Student: Which surface of the target does this binder cover?

Tutor: A stretch of strands, the helix beside them and some nearby loops on 2-amino-4-hydroxy-6-hydroxymethyldihydropteridine pyrophosphokinase from Planctomycetota. The binder is a 63-residue minibinder that presents two helices and their connecting loop. All structures and outcomes here are model predictions, so experiments might disagree.

Student: The target sequence is MSAIACIGLGSNLQDRRANIDGALVHIGRTPGITVLKVSQYHTTAPVGGPVGQPYFLNAAALLDTSLDARGLLSALLAIEHALGRDRSRELRHGPRIIDLDILLYGSAIVNEPGLRIPHPHLHERAFALAPLAELAPQMLHPELHQTIECLLANLPPGKMH

The starting binder, our first baseline, is QFKTEKDRLEFERKEMLDKIQAVFEEMAENGGMSNPEEYRKMNLKLDELAAELEKIRDKLEAQ

Backbone model:
Amino acid sequence: MSAIACIGLGSNLQDRRANIDGALVHIGRTPGITVLKVSQYHTTAPVGGPVGQPYFLNAAALLDTSLDARGLLSALLAIEHALGRDRSRELRHGPRIIDLDILLYGSAIVNEPGLRIPHPHLHERAFALAPLAELAPQMLHPELHQTIECLLANLPPGKMH
Amino acid sequence: QFKTEKDRLEFERKEMLDKIQAVFEEMAENGGMSNPEEYRKMNLKLDELAAELEKIRDKLEAQ
Repeated sequence: MSAIACIGLGSNLQDRRANIDGALVHIGRTPGITVLKVSQYHTTAPVGGPVGQPYFLNAAALLDTSLDARGLLSALLAIEHALGRDRSRELRHGPRIIDLDILLYGSAIVNEPGLRIPHPHLHERAFALAPLAELAPQMLHPELHQTIECLLANLPPGKMH
Repeated sequence: QFKTEKDRLEFERKEMLDKIQAVFEEMAENGGMSNPEEYRKMNLKLDELAAELEKIRDKLEAQ
């Protein structure tokens, strides 16, 4: 049995489009994962972090996966590492080659060390909600019981950038 | 020959996933992700196949 997972992709270092494209290729070639849909790529201002850091390119993807949530997380972390992300050298909230996040995993609610689903900040992040709403506007947030498009529409104006 | 409707639907689901994967691989190999026109064209095709997959998943859920 497979599940539908929603992931977020972000990059604000080097060739941002190439980084997201490369991540998608790695994801789609992972055994047990099929990429079903990919959003348009959105340019977004960084939230927090060092002054003057580059703008992000953000996207979302829907996956069909036979991996469980922990297996999916492990695969995404391995892809980040393969693309040259070194978390030990990153500034807090600073520039990153690639971010891959699990936003939703079916209707699951997971609260384990290093694994939180739905993503704890999904409901407050336009850069995740906007691309996800392109793909699955009617999908429900299992904790908040609101659709993705509803969560996006309810964001404060200062978070729509 | 399939023993159950569920087995038939699971086979159709796998065939649809294979079709989706083939479109994805074509997009990846032809630079479609980096080429906006090819990206848009292939993404529309993925949308169509994903919609068919959703119908199959709905039928499986009803089993």

Does binding survive the mutation E25K intact?

Tutor: No, it is predicted to weaken sharply. E25, in the binder's first helix, rests against the target's R29 and forms a salt bridge with it. With lysine, no reliable bound arrangement emerges, plausibly because an attraction gives way to two positive charges facing each other.

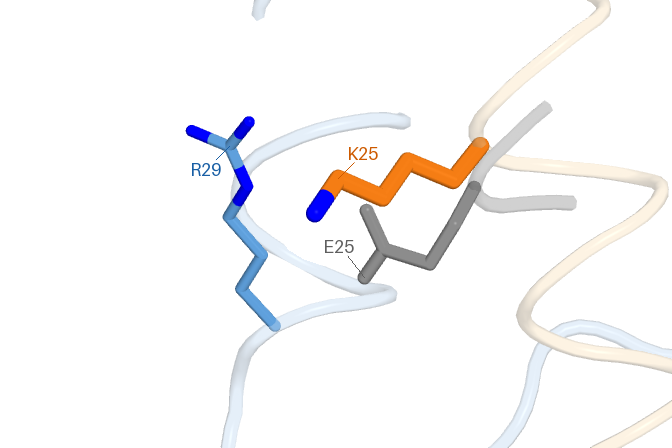
E25K is shown near the target's R29, with the old side chain gray, the new one orange and target residues blue. Only one of the repeated predictions is pictured each time, with dashes for its possible hydrogen bonds; some don't hold up in repeat predictions, and the text doesn't count them.

Student: Suppose we introduce Q21S. What happens to binding?

Tutor: Predicted binding decreases greatly. Q21, also in the first helix, hydrogen-bonds to the backbone of the target's G28. Serine only grazes the target's T34, and the binder's F24 loses its contacts with target V25 and G28. Serine is probably too short to reach that backbone.

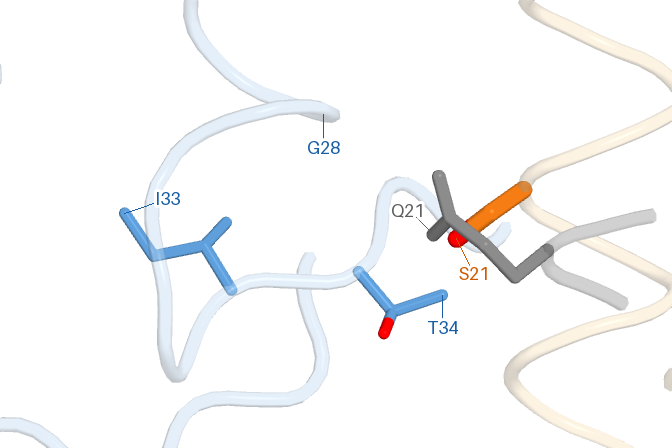
Q21S is shown with target residues G28, I33 and T34.

Student: How does S34K compare with the baseline?

Tutor: It probably underperforms by a wide margin. S34, in the binder's loop, just brushes the target's R17, and the lysine design has no dependable predicted placement. Repulsion from R17 is conceivable, but so faint a contact explains little.

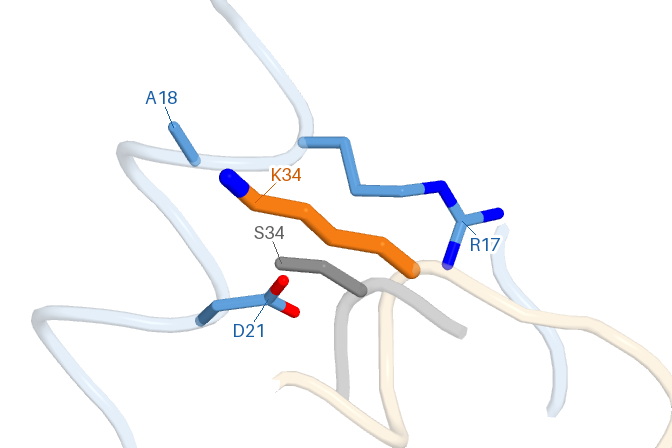
S34K is shown with target residues R17, A18 and D21.

Student: Could M33H cost the binder some of its grip?

Tutor: Yes, the predicted grip loosens drastically. M33, in the same loop, lies against D21 on the target's helix, whereas histidine leaves the binding arrangement uncertain. A rigid, polar ring may be a poor substitute for a flexible, nonpolar chain here.

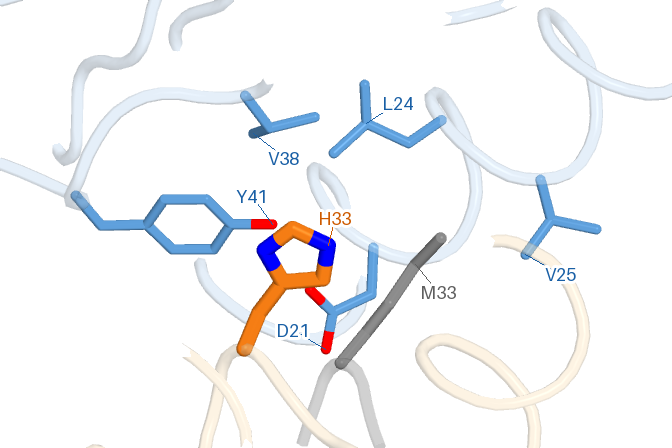
M33H is shown with target residues D21, L24, V25, V38 and Y41.

Student: Does binding come through M33L intact?

Tutor: Yes, it is predicted to stay about level. Leucine sits against the target's D21 as methionine does, which suggests that nonpolar bulk matters more than the sulfur. With no clear gain, the baseline keeps M33.

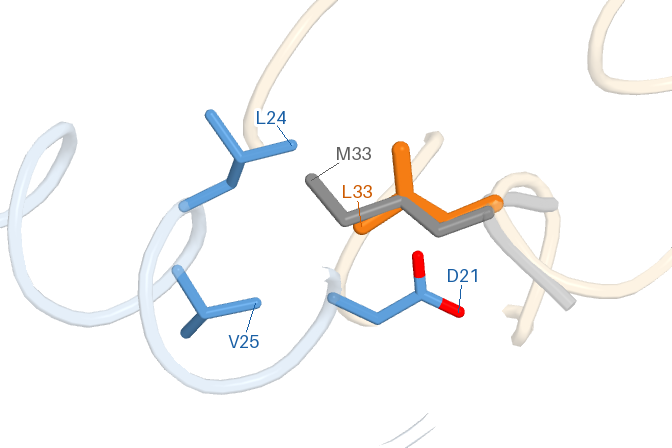
M33L is shown with target residues D21, L24 and V25.

Student: What happens to binding with Q21L?

Tutor: It decreases steeply in the prediction. Leucine's side chain cannot make glutamine's hydrogen bond to the target's G28, and no convincing complex results. Taken with serine, this suggests the position needs both reach and a polar tip.

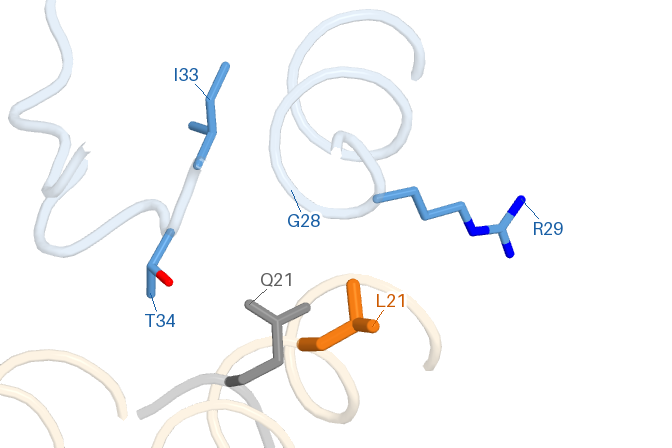
Q21L is shown with target residues G28, R29, I33 and T34.

Student: How does S34L measure up to the baseline?

Tutor: It probably falls far short. Serine's light touch on the target's R17 gives way to a binder that cannot be placed with confidence. Leucine is uncharged, so repulsion cannot explain both mutations here. The loop may need a small residue for its shape or for lack of room.

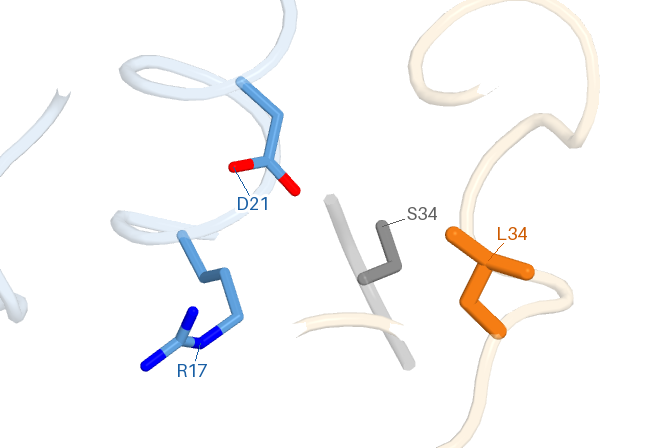
S34L, laid onto the earlier design's pose, is shown with target residues R17 and D21.

Student: Could A50V loosen the binder's hold?

Tutor: No, the predicted hold tightens. A50, in the binder's second helix, contacts the target's K37. Valine keeps that contact and also reaches L36 on the same strand, so its extra methyl groups likely fill space against a hydrophobic surface. This design becomes the baseline.

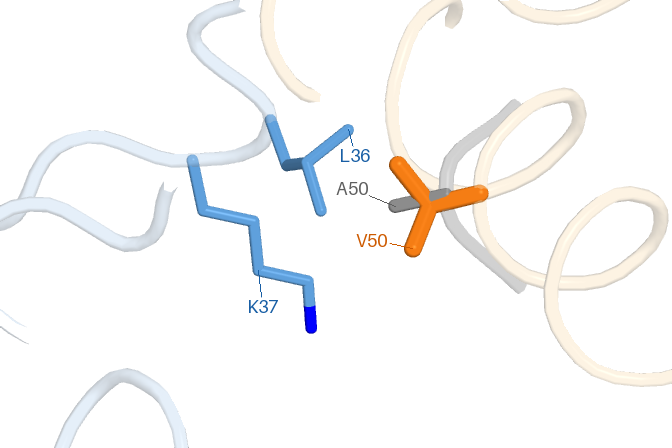
A50V is shown with target residues L36 and K37.

Student: Does binding survive R57Y intact?

Tutor: No, it is expected to weaken. R57, late in the second helix, hydrogen-bonds to the target's S2, leans on I4 and forms a salt bridge with D64. Tyrosine still meets I4 and hydrogen-bonds to D64, but the S2 bond and the charge pairing are gone. A neutral hydroxyl seems only a partial replacement.

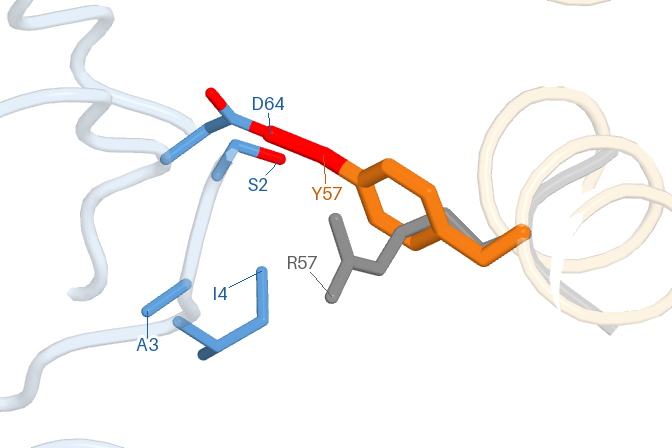
R57Y is shown with target residues S2, A3, I4 and D64.

Student: Suppose we introduce E54M. What does binding do?

Tutor: Predicted binding increases. E54, in the second helix, has no lasting contact with the target, while methionine settles against the target's I4. The binder's R13 loses its salt bridge to target D64, but the new hydrophobic contact apparently outweighs that. E54M joins A50V in the baseline.

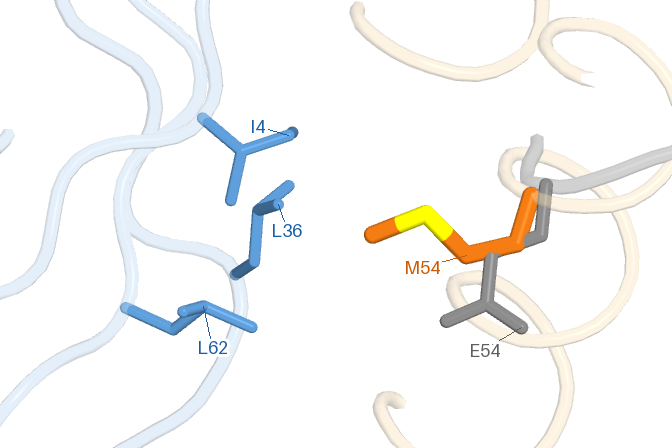
E54M is shown with target residues I4, L36 and L62.

Student: How does R13A compare with that baseline?

Tutor: It probably underperforms. R13, in the first helix, hydrogen-bonds to the target's S2, while alanine makes no persistent contact. The binder's L53 also leaves target L36, and its R57 loses contact with target I4 and the S2 backbone. A sizeable side chain here may help seat this end of the binder.

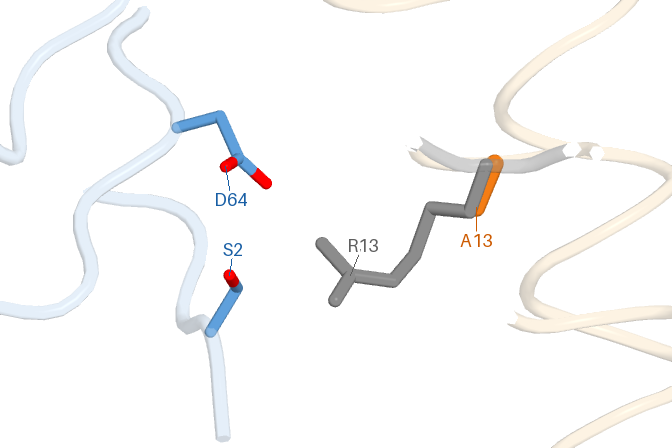
R13A is shown with target residues S2 and D64.

Student: Could Y39F cost the binder some grip?

Tutor: No, the modelled grip tightens. Y39, in the second helix, touches the target's V38 and hydrogen-bonds to the backbone of S39. Phenylalanine gives up that bond but nestles against V38, S39 and Y41. Elsewhere, binder N43 gains a hydrogen bond to the target's V38 backbone, while binder S34 loses one to target D21. Without its hydroxyl, the ring may sit more snugly. The baseline takes on Y39F.

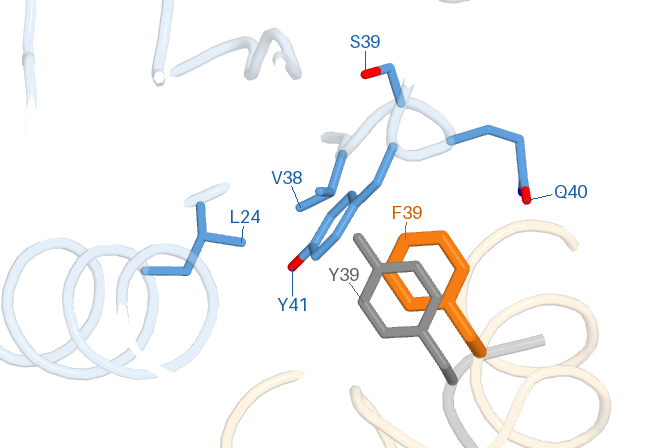
Y39F is shown with target residues L24, V38, S39, Q40 and Y41.

Student: Is binding still intact after D47S?

Tutor: Yes, the prediction is about the same. D47, in the second helix, forms a salt bridge with the target's K37, which serine scarcely reaches. That bridge seems to add little, perhaps because water competes for both charges. The baseline keeps D47.

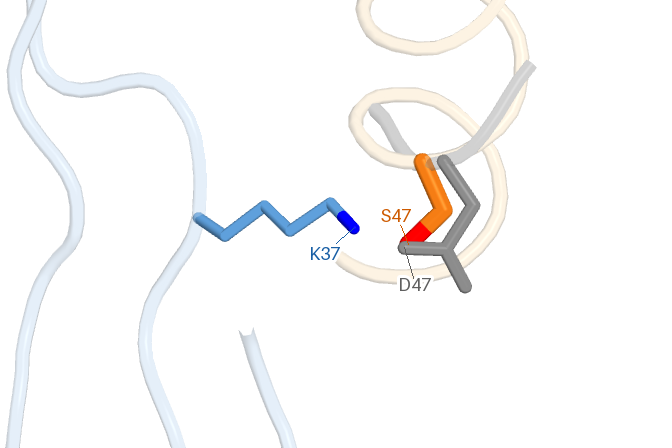
D47S is shown with the target's K37.

Student: What happens to binding if we introduce R57E?

Tutor: Predicted binding drops sharply. In the current baseline, R57 contacts the target's M1 and I4, hydrogen-bonds to the side chain and backbone of S2, and pairs with D64. Glutamate instead puts a negative charge beside D64, and the binder's L60 and E61 lose touch with target M1. The binder's R13 regains its bridge to D64, but that is not enough. Repulsion could explain why this costs more than tyrosine does.

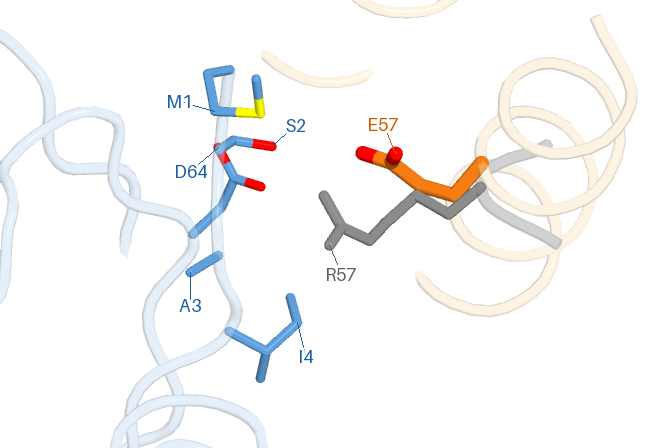
R57E is shown with target residues M1, S2, A3, I4 and D64.

Student: How does E29Q fare against the baseline?

Tutor: It probably matches it. E29, at the end of the binder's first helix, only skims the target's R29, and glutamine has no regular contact. This charge appears too peripheral to matter much, and the baseline is unchanged.

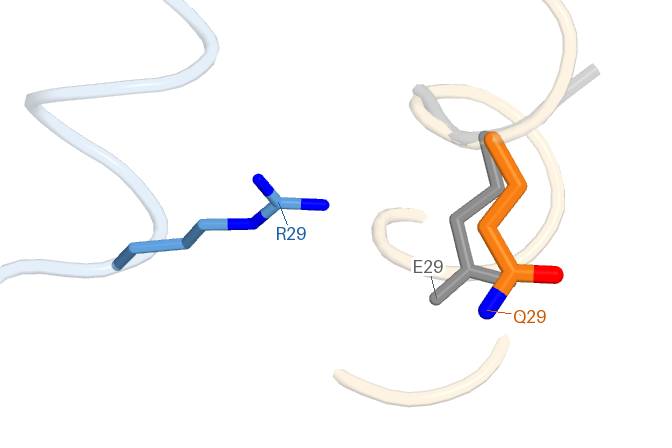
E29Q is shown with the target's R29.

Student: Could R13K weaken the grip?

Tutor: No, the predicted grip stays much as before. R13 now rests against the target's M1. Lysine instead hydrogen-bonds to target S2, while the binder's R57 loses its own contact with M1. The changes seem to balance, and the baseline keeps arginine.

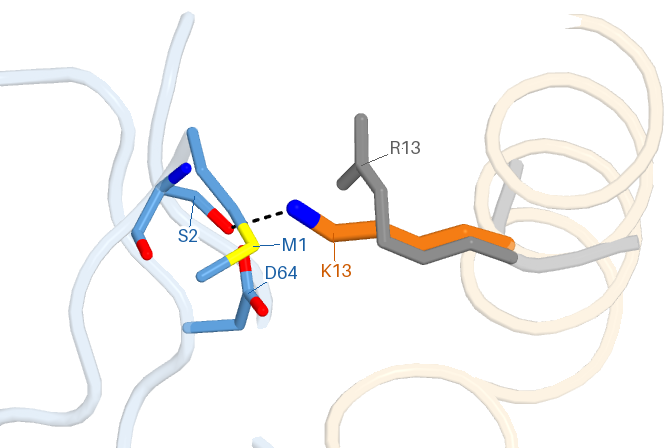
R13K is shown with target residues M1, S2 and D64.

Student: Does binding survive R13H intact?

Tutor: Yes, it is computed to be roughly unchanged, so the baseline stands. Histidine gives up arginine's contact with the target's M1 and only brushes S2 and D64. The contacts do not explain why it holds up when alanine does not, though side-chain size may play a part.

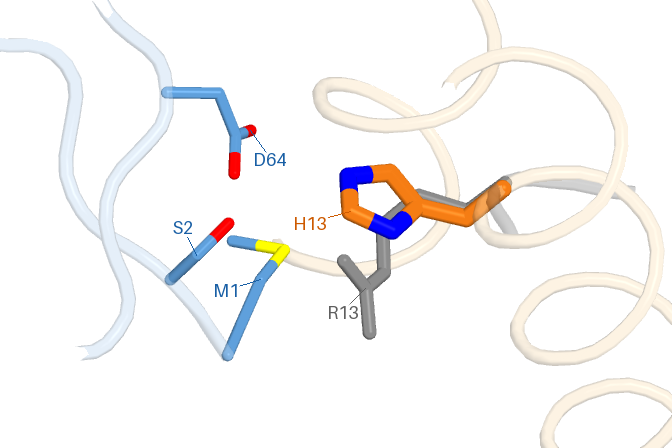
R13H is shown with target residues M1, S2 and D64.

Student: Which design is best overall?

Tutor: The one carrying A50V, E54M and Y39F, all in the second helix. It is predicted to bind far better than the starting design, with a confidently modelled interface.

Its sequence is QFKTEKDRLEFERKEMLDKIQAVFEEMAENGGMSNPEEFRKMNLKLDELVAELMKIRDKLEAQ

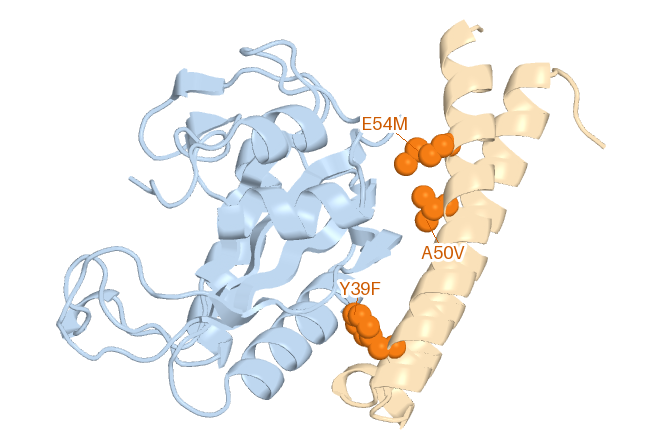
The whole final complex is shown with the target pale blue, the binder pale orange and the side chains that differ from the start as orange spheres.

Student: So what does this target want from a binder?

Tutor: The predictions favor nonpolar side chains along the target's strands and the adjoining loop: valine at binder position 50 against L36 and K37, methionine at 54 against I4, and phenylalanine at 39 against V38, S39 and Y41. The binder's L17, I20, F24 and L53 supply further packing, though no mutation here tests them.

Around that surface, they favor specific polar partners: glutamine at 21 for the target's G28 backbone, glutamate at 25 for its R29, and arginine at 57 for its S2 and D64. In the binder's loop, methionine or leucine suits position 33, and small serine suits 34. Position 13 accepts arginine, lysine or histidine, while the charges at 29 and 47 each look dispensable.

The predictions argue against placing like charges opposite the target's R29 or D64. On the binder, they also disfavor a short or nonpolar side chain at 21, histidine at 33, larger residues at 34, tyrosine at 57 and trimming position 13 to alanine.